Designing a nanobody against sporulation protein YabP

Target, sporulation protein YabP from the Terrabacteria group: MEFEHKMEGQTQIVTLKNRKNLEITGIKKIESLNSEEFFIHTNLGDMLVRGEQLEMQHLDIEKGILWINGLVYSIEYVESLKKNKNKSSFMGKLFK

Starting nanobody, numbered sequentially along the chain: EVQLVESGGGLVQAGGSLRLSCVASGIPDFKPLQAWYRQPPGNERDWVATITGVQVTYADSVKGRFTVSRDNAKNTLYLQMNSLEPEDTATYYCWDQEYQIWGQGTLVTVSS

A model of the two together, with the target as the first chain:
Amino acid sequence: MEFEHKMEGQTQIVTLKNRKNLEITGIKKIESLNSEEFFIHTNLGDMLVRGEQLEMQHLDIEKGILWINGLVYSIEYVESLKKNKNKSSFMGKLFK
Amino acid sequence: EVQLVESGGGLVQAGGSLRLSCVASGIPDFKPLQAWYRQPPGNERDWVATITGVQVTYADSVKGRFTVSRDNAKNTLYLQMNSLEPEDTATYYCWDQEYQIWGQGTLVTVSS
């Protein structure tokens, strides 16, 4: 199973300005969030945003647009095998 | 069969307060994420606030004036609106992420 074939025709833009202003399109669902992590379901796969003092600045559910403000450490697409491992490790310590 | 019903809207003078309620039916409980939106007359629907667990995030235009709370035992989401301004005039909607549903809205009119 190749993720490239699943992603054909799907569009997402991730814009990070000054490591502080993050805009993500293609948002389907926000699984969890707090000041250190956002775990997000997107049209191109699940995404984990880690940082410090993260705050949702805007959420347009109808257009699937999310703005996050704060100091961004990392933006990671979470694959199926990593997702199971990460979910067990991280979600056990995060609110749901 | 899952429904959200907003209530508590009405006419209030500038500087006044209102408390909106959003009651969910057809679900066992609220989880994990709900939001308030508002649609001013003639404009698009704007995000007001999101609640997840015990954390709430607000749009800049309402910070310090609006407070969201949730009573999971009653499947009810609240929006406490203080220091209301005419620009807060809108139909207010609650939204549930799990079921991807909107309420029918409750109209808030703030007169000067």
């Amino acid at each position: 199973m190749e993720f490239e074939h699943k992603m054909e025709g799907q569009t997402q833009i991730v814009t990070l300005k000054n490591r502080k202003n993050l805009e993500i399109t293609g948002i389907k669902k926000i699984e969890s969030l707090n000041s250190e992590e956002f775990f997000i379901h997107t049209n191109l796969g699940d995404m984990l945003v880690r940082g410090e003092q993260l705050e949702m600045q805007h959420l347009d559910i109808e257009k699937g647009i999310l703005w996050i403000n704060g100091l961004v450490y990392s933006i990671e697409y979470v694959e199926s095998l990593k997702k199971n491992k990460n979910k067990s490790s991280f979600m056990g310590k995060l609110f749901k | 069969e899952v429904q959200l019903v907003e209530s508590g809207g009405g006419l209030v003078q500038a500087g006044g307060s209102l408390r909106l309620s959003c009651v969910a039916s057809g679900i066992p409980d609220f989880k994990p994420l709900q939001a308030w939106y508002r649609q001013p007359p003639g404009n698009e629907r704007d995000w007001v606030a999101t609640i997840t667990g015990v954390q709430v995030t607000y749009a800049d235009s309402v910070k310090g004036r609006f407070t969201v709370s949730r009573d999971n035992a009653k499947n009810t989401l609240y929006l406490q609106m203080n220091s209301l301004e005419p620009e807060d005039t809108a139909t207010y909607y609650c939204w549930d992420q799990e079921y991807q549903i909107w309420g029918q809205g409750t109209l808030v009119t703030v007169s000067s």

The structures and effects described here come from computational prediction, not measurement, and real binding may differ.

Trial 1. Problem: Is Q55N, in the binder's CDR2, predicted to weaken or strengthen binding? Solution: To weaken it. Q55 rests against target N34, whereas N55 only grazes target L33. Asparagine keeps the amide but is a carbon shorter, so it may lack the reach. The starting design remains the running best.

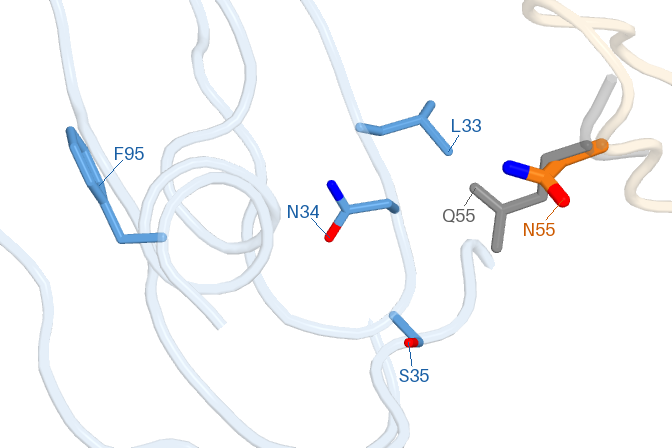
Q55N near target L33 and N34, with the old side chain gray, the new one orange and target residues blue. Here and below, any dashes link polar atoms that lie close in one sampled model; the description keeps to bonds found in a majority of the models.

Trial 2. Problem: Is L33I, in CDR1, expected to be affinity-enhancing or affinity-reducing? Solution: Expected to be strongly reducing. Binder L33 packs against target I30, but the variant has no reliable pose. Isoleucine is just as hydrophobic but branches nearer the backbone, so shape probably matters here. The edit is dropped.

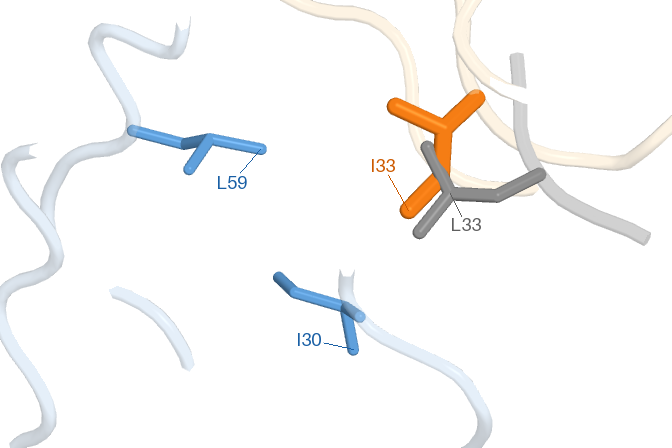
L33I with target I30 and L59.

Trial 3. Problem: Categorise the predicted effect of T52D, in CDR2: affinity-enhancing, affinity-reducing or affinity-neutral. Solution: Affinity-reducing, by a wide margin. T52 lies against target L33, and with aspartate the complex becomes uncertain. A charge is plausibly costly beside that nonpolar side chain. T52 stays.

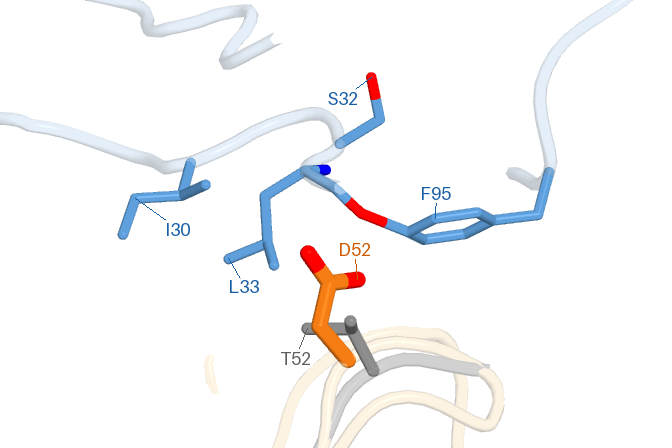
T52D, overlaid on the earlier pose, with target I30, S32 and L33.

Trial 4. Problem: Do P32K and L33M, both in CDR1, weaken or strengthen predicted binding? Solution: They weaken it greatly and are discarded. P32 has no lasting target contact, binder L33 meets target I30, and the variant cannot be placed with confidence. Losing proline could loosen the loop, or methionine could fit poorly, but the pair does not separate these possibilities.

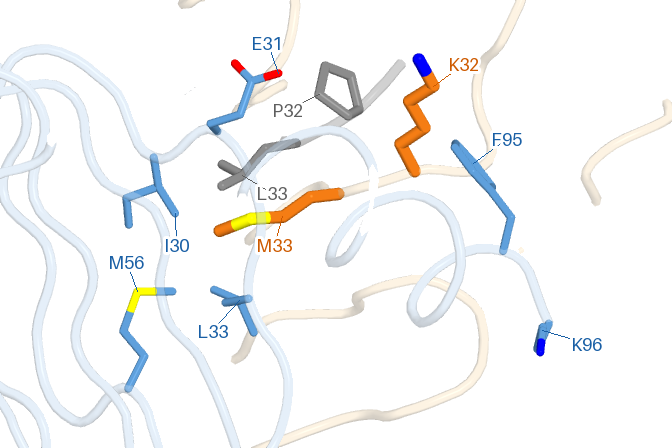
P32K and L33M with target I30, E31 and L33.

Trial 5. Problem: Is E98D, in CDR3, expected to raise or lower affinity? Solution: Expected to lower it. D98 preserves the salt bridge that E98 makes with target K29, and binder W102 even gains contact with target I61. The contacts do not explain the loss, and E98 is retained.

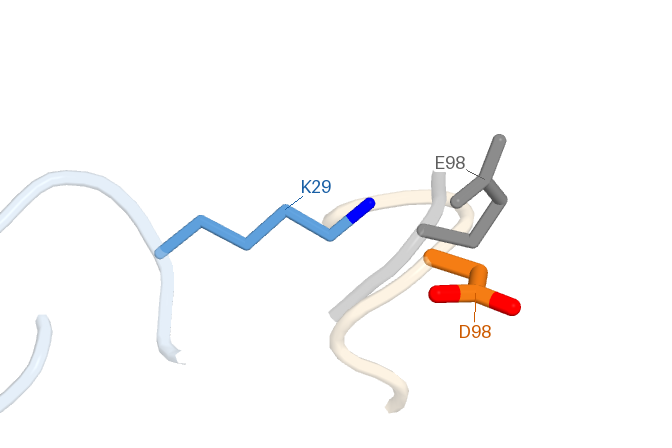
E98D with target K29.

Trial 6. Problem: How would you categorise L33M in CDR1 together with W95L in CDR3? Solution: As sharply affinity-reducing in the model. The original residues pack against target I30 and I61, respectively, and no dependable pose emerges without them. Both replacements are hydrophobic, which suggests that nonpolar character alone is not enough. Neither is kept.

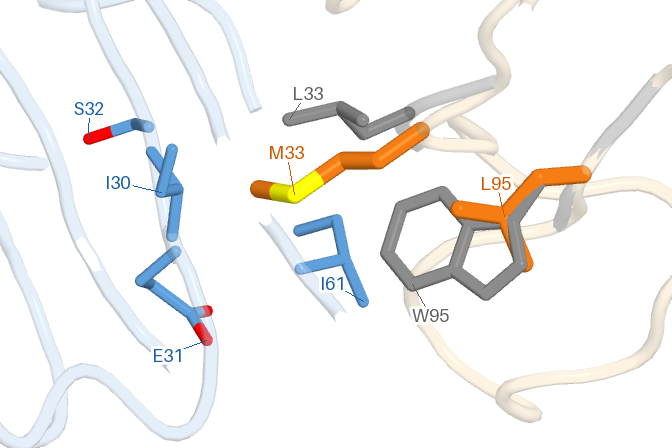
L33M and W95L, overlaid on the earlier pose, with target I30 and I61.

Trial 7. Problem: Are T57W in CDR2 and W95I in CDR3 predicted to weaken or strengthen binding? Solution: To weaken it severely. T57 touches target M56 and W95 touches target I61, while the variant's placement is unresolved. Tryptophan might crowd the first site, or isoleucine might underfill the second. The running best is unchanged.

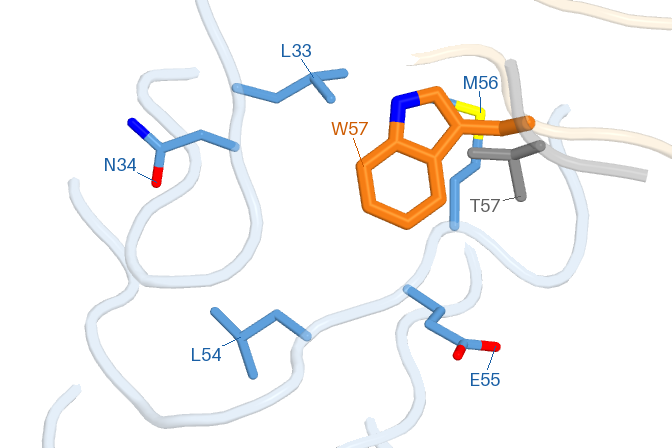
T57W with target L54, E55 and M56.

Trial 8. Problem: Are T50F in CDR2 and Q97W in CDR3 expected to enhance or reduce affinity? Solution: Expected to reduce it greatly. T50 sits against target M56, while Q97 packs on target K29 and I30 and hydrogen-bonds to the I30 backbone. The variant has no trustworthy pose, perhaps because one or both rings are too bulky. Both edits are dropped.

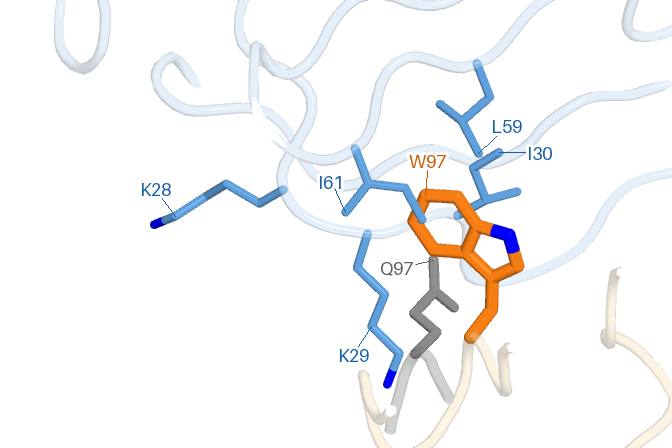
Q97W with target K29, I30 and L59.

Trial 9. Problem: Categorise the predicted effect of W95M with Q97Y, both in CDR3. Solution: Strongly affinity-reducing, so neither is kept. The model no longer settles on a complex. Methionine lacks the broad face that W95 offers target I61, and tyrosine lacks the amide with which Q97 can bond to the target I30 backbone. Either loss could be responsible.

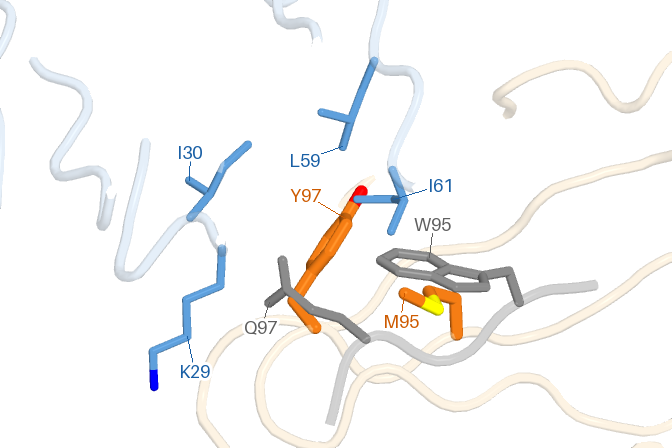
W95M and Q97Y with target K29, I30 and I61.

Trial 10. Problem: Do L33K in CDR1 and Q55H in CDR2 weaken or strengthen modelled binding? Solution: They weaken it markedly and are set aside. The old contacts with target I30 and N34 give way to an uncertain arrangement. Charged lysine seems a poor partner for hydrophobic I30, although histidine's share is unknown.

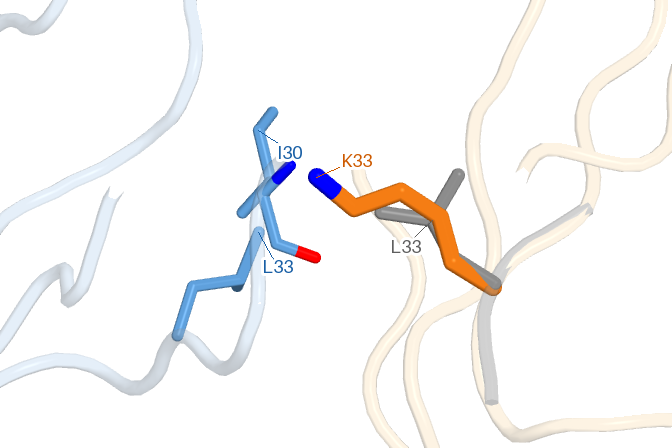
L33K, overlaid on the earlier pose, with target I30 and L33.

Trial 11. Problem: Is the CDR3 pair W95Y and Q97S expected to be affinity-enhancing or affinity-reducing? Solution: Expected to be heavily reducing, with no reliable pose. Tyrosine stays aromatic and serine stays polar, but both are smaller than the residues they replace and may fall short of target I61 and I30, respectively. W95 and Q97 remain.

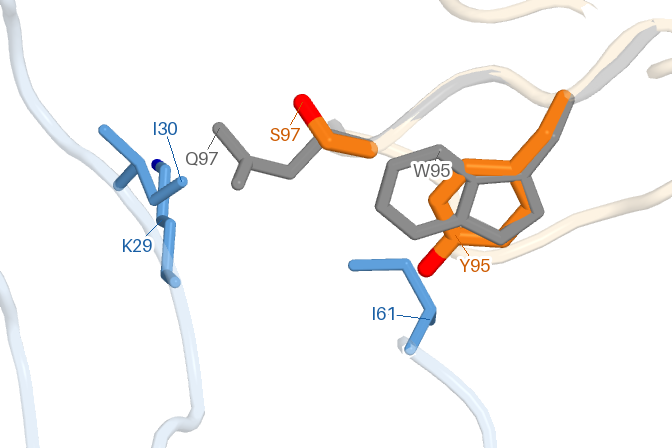
W95Y and Q97S, overlaid on the earlier pose, with target K29, I30 and I61.

Trial 12. Problem: Which category fits W95V with E98F, both in CDR3? Solution: Affinity-reducing, with a large predicted loss and a doubtful pose. Valine offers target I61 far less surface than tryptophan, and phenylalanine cannot replace the salt bridge to target K29. Their effects cannot be separated, and both are discarded.

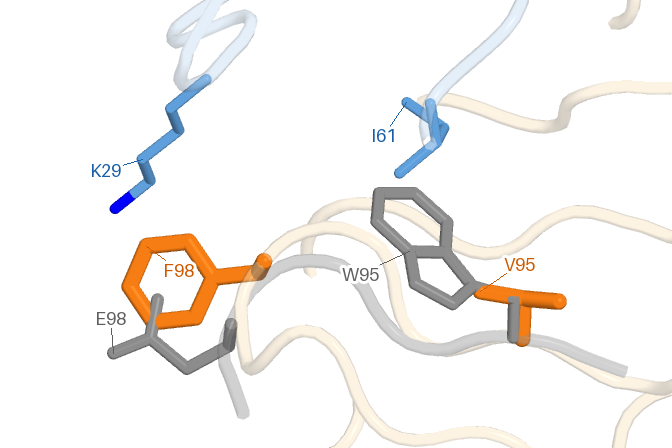
W95V and E98F, overlaid on the earlier pose, with target K29 and I61.

Trial 13. Problem: Is T57A, in CDR2, predicted to weaken or strengthen binding? Solution: To strengthen it, giving a new running best. A57 packs against target M56 as T57 did, and a methyl group without threonine's hydroxyl may suit that nonpolar neighbour better. Binder W102 also gains contact with target I61, though it did so in trial 5 with no net benefit.

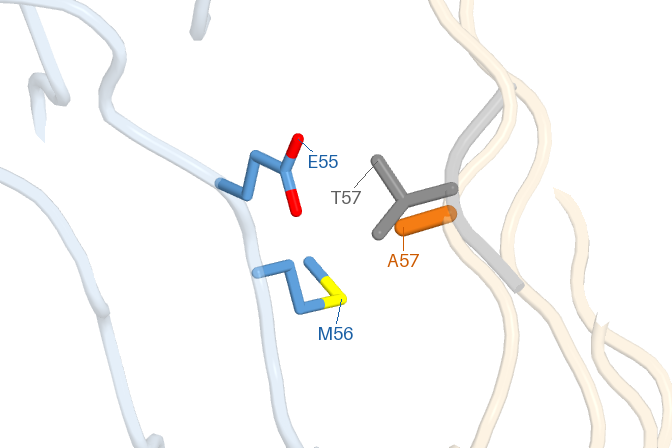
T57A with target E55 and M56.

Trial 14. Problem: Are Q55F in CDR2 and Q97P in CDR3 expected to enhance or reduce affinity? Solution: Expected to reduce it greatly, leaving the pose undetermined. In the running best, Q55 now leans on target L33, and Q97 still bonds to the target I30 backbone. Proline cannot donate a hydrogen bond and may distort the loop, but phenylalanine could also be at fault. Neither is adopted.

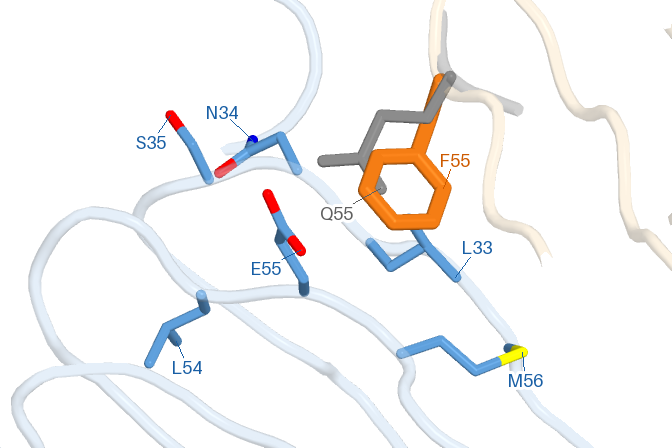
Q55F, overlaid on the earlier pose, with target L33 and N34.

Trial 15. Problem: Categorise the predicted effect of Q55N, now with A57 in place. Solution: About affinity-neutral, so the running best stands. Q55 touches target L33, while N55 has no persistent contact. That packing appears dispensable here, and the contrast with trial 1 suggests that an edit's effect depends on its neighbours.

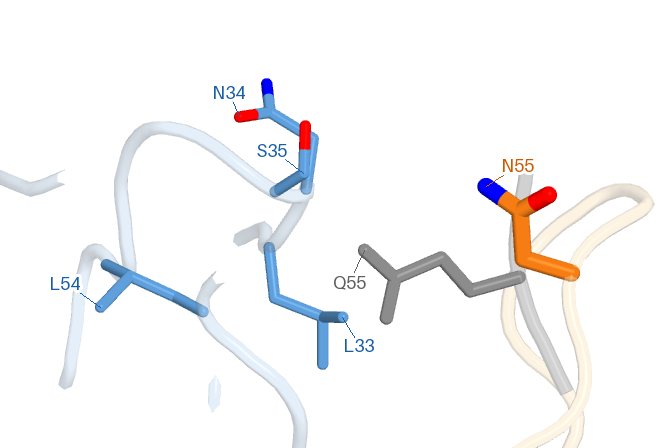
Q55N with target L33, N34 and L54.

Trial 16. Problem: Does A57G, in CDR2, weaken or strengthen predicted binding? Solution: It weakens it. G57 hardly reaches target M56, and a new hydrogen bond from binder Q55 to the target L54 backbone does not compensate. Alanine's methyl probably supplies useful packing, so A57 stays.

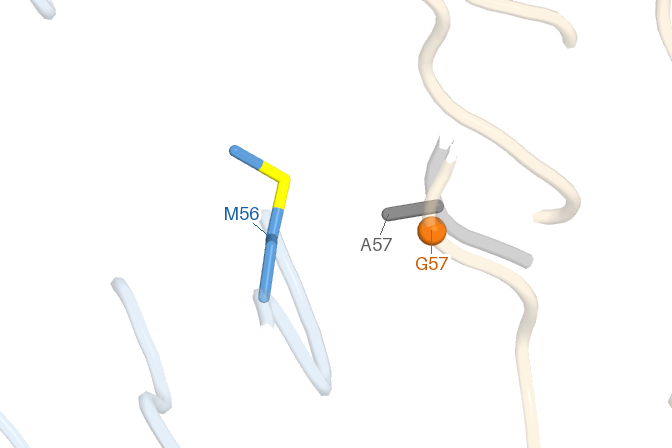
A57G with target M56.

Trial 17. Problem: Are T52F and Q55N, both in CDR2, expected to be affinity-enhancing or affinity-reducing? Solution: Expected to be enhancing, and both enter the running best. Where T52 met only target L33, F52 spreads across target E31, S32 and L33. N55 merely brushes target L33 and N34, trading away the firmer packing of Q55. Since Q55N alone was neutral in trial 15, the ring's broader contact is the likely source of the gain.

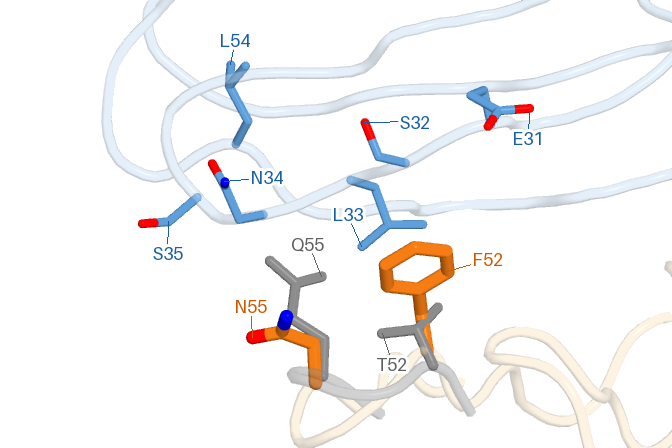
T52F and Q55N with target E31, S32, L33 and N34.

Trial 18. Problem: Categorise the predicted effect of F52K, in CDR2. Solution: Strongly affinity-reducing. The ring that covered target E31, S32 and L33 is gone, and the pose becomes unreliable. Lysine could in principle pair with E31, but both charges tried here fare badly, suggesting that the site prefers uncharged packing. F52 stays.

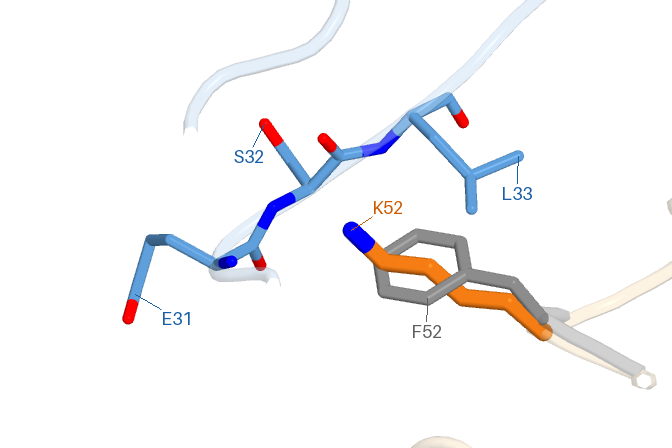
F52K, overlaid on the earlier pose, with target E31, S32 and L33.

The best design overall comes from trial 17 and carries T52F, Q55N and T57A. Its interface is modelled with confidence, and it is predicted to bind far better than the start.

Final sequence: EVQLVESGGGLVQAGGSLRLSCVASGIPDFKPLQAWYRQPPGNERDWVATIFGVNVAYADSVKGRFTVSRDNAKNTLYLQMNSLEPEDTATYYCWDQEYQIWGQGTLVTVSS

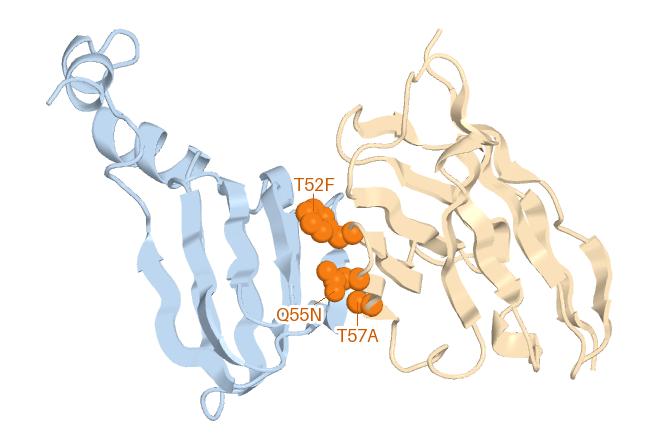
The final complex, with the target pale blue, the binder pale orange and the changed side chains as orange spheres.

Against YabP, the predictions favor well-fitted nonpolar packing along the target's strands. In the binder, that means an aromatic ring at 52 over target E31 to L33, a small methyl side chain at 57 beside target M56, and leucine at 33 against target I30. Glutamate is preferred to aspartate at 98, opposite target K29, while position 55 appears secondary. T50, W95 and Q97 seem worth keeping for their contacts with target M56, I61 and I30, respectively, though they were only ever changed alongside other residues.

The unedited framework completes the modelled interface. Binder W47 lies along target M56 to L59, binder Y37 bonds to the target L59 backbone, and binder W102 packs against target I61 and E62. Binder D60 hydrogen-bonds to target Q57, and salt bridges join binder E44 to target K63 and binder K63 to target E55.

The predictions argue against a charge at binder position 52, glycine at 57, and even a swap as mild as isoleucine at 33.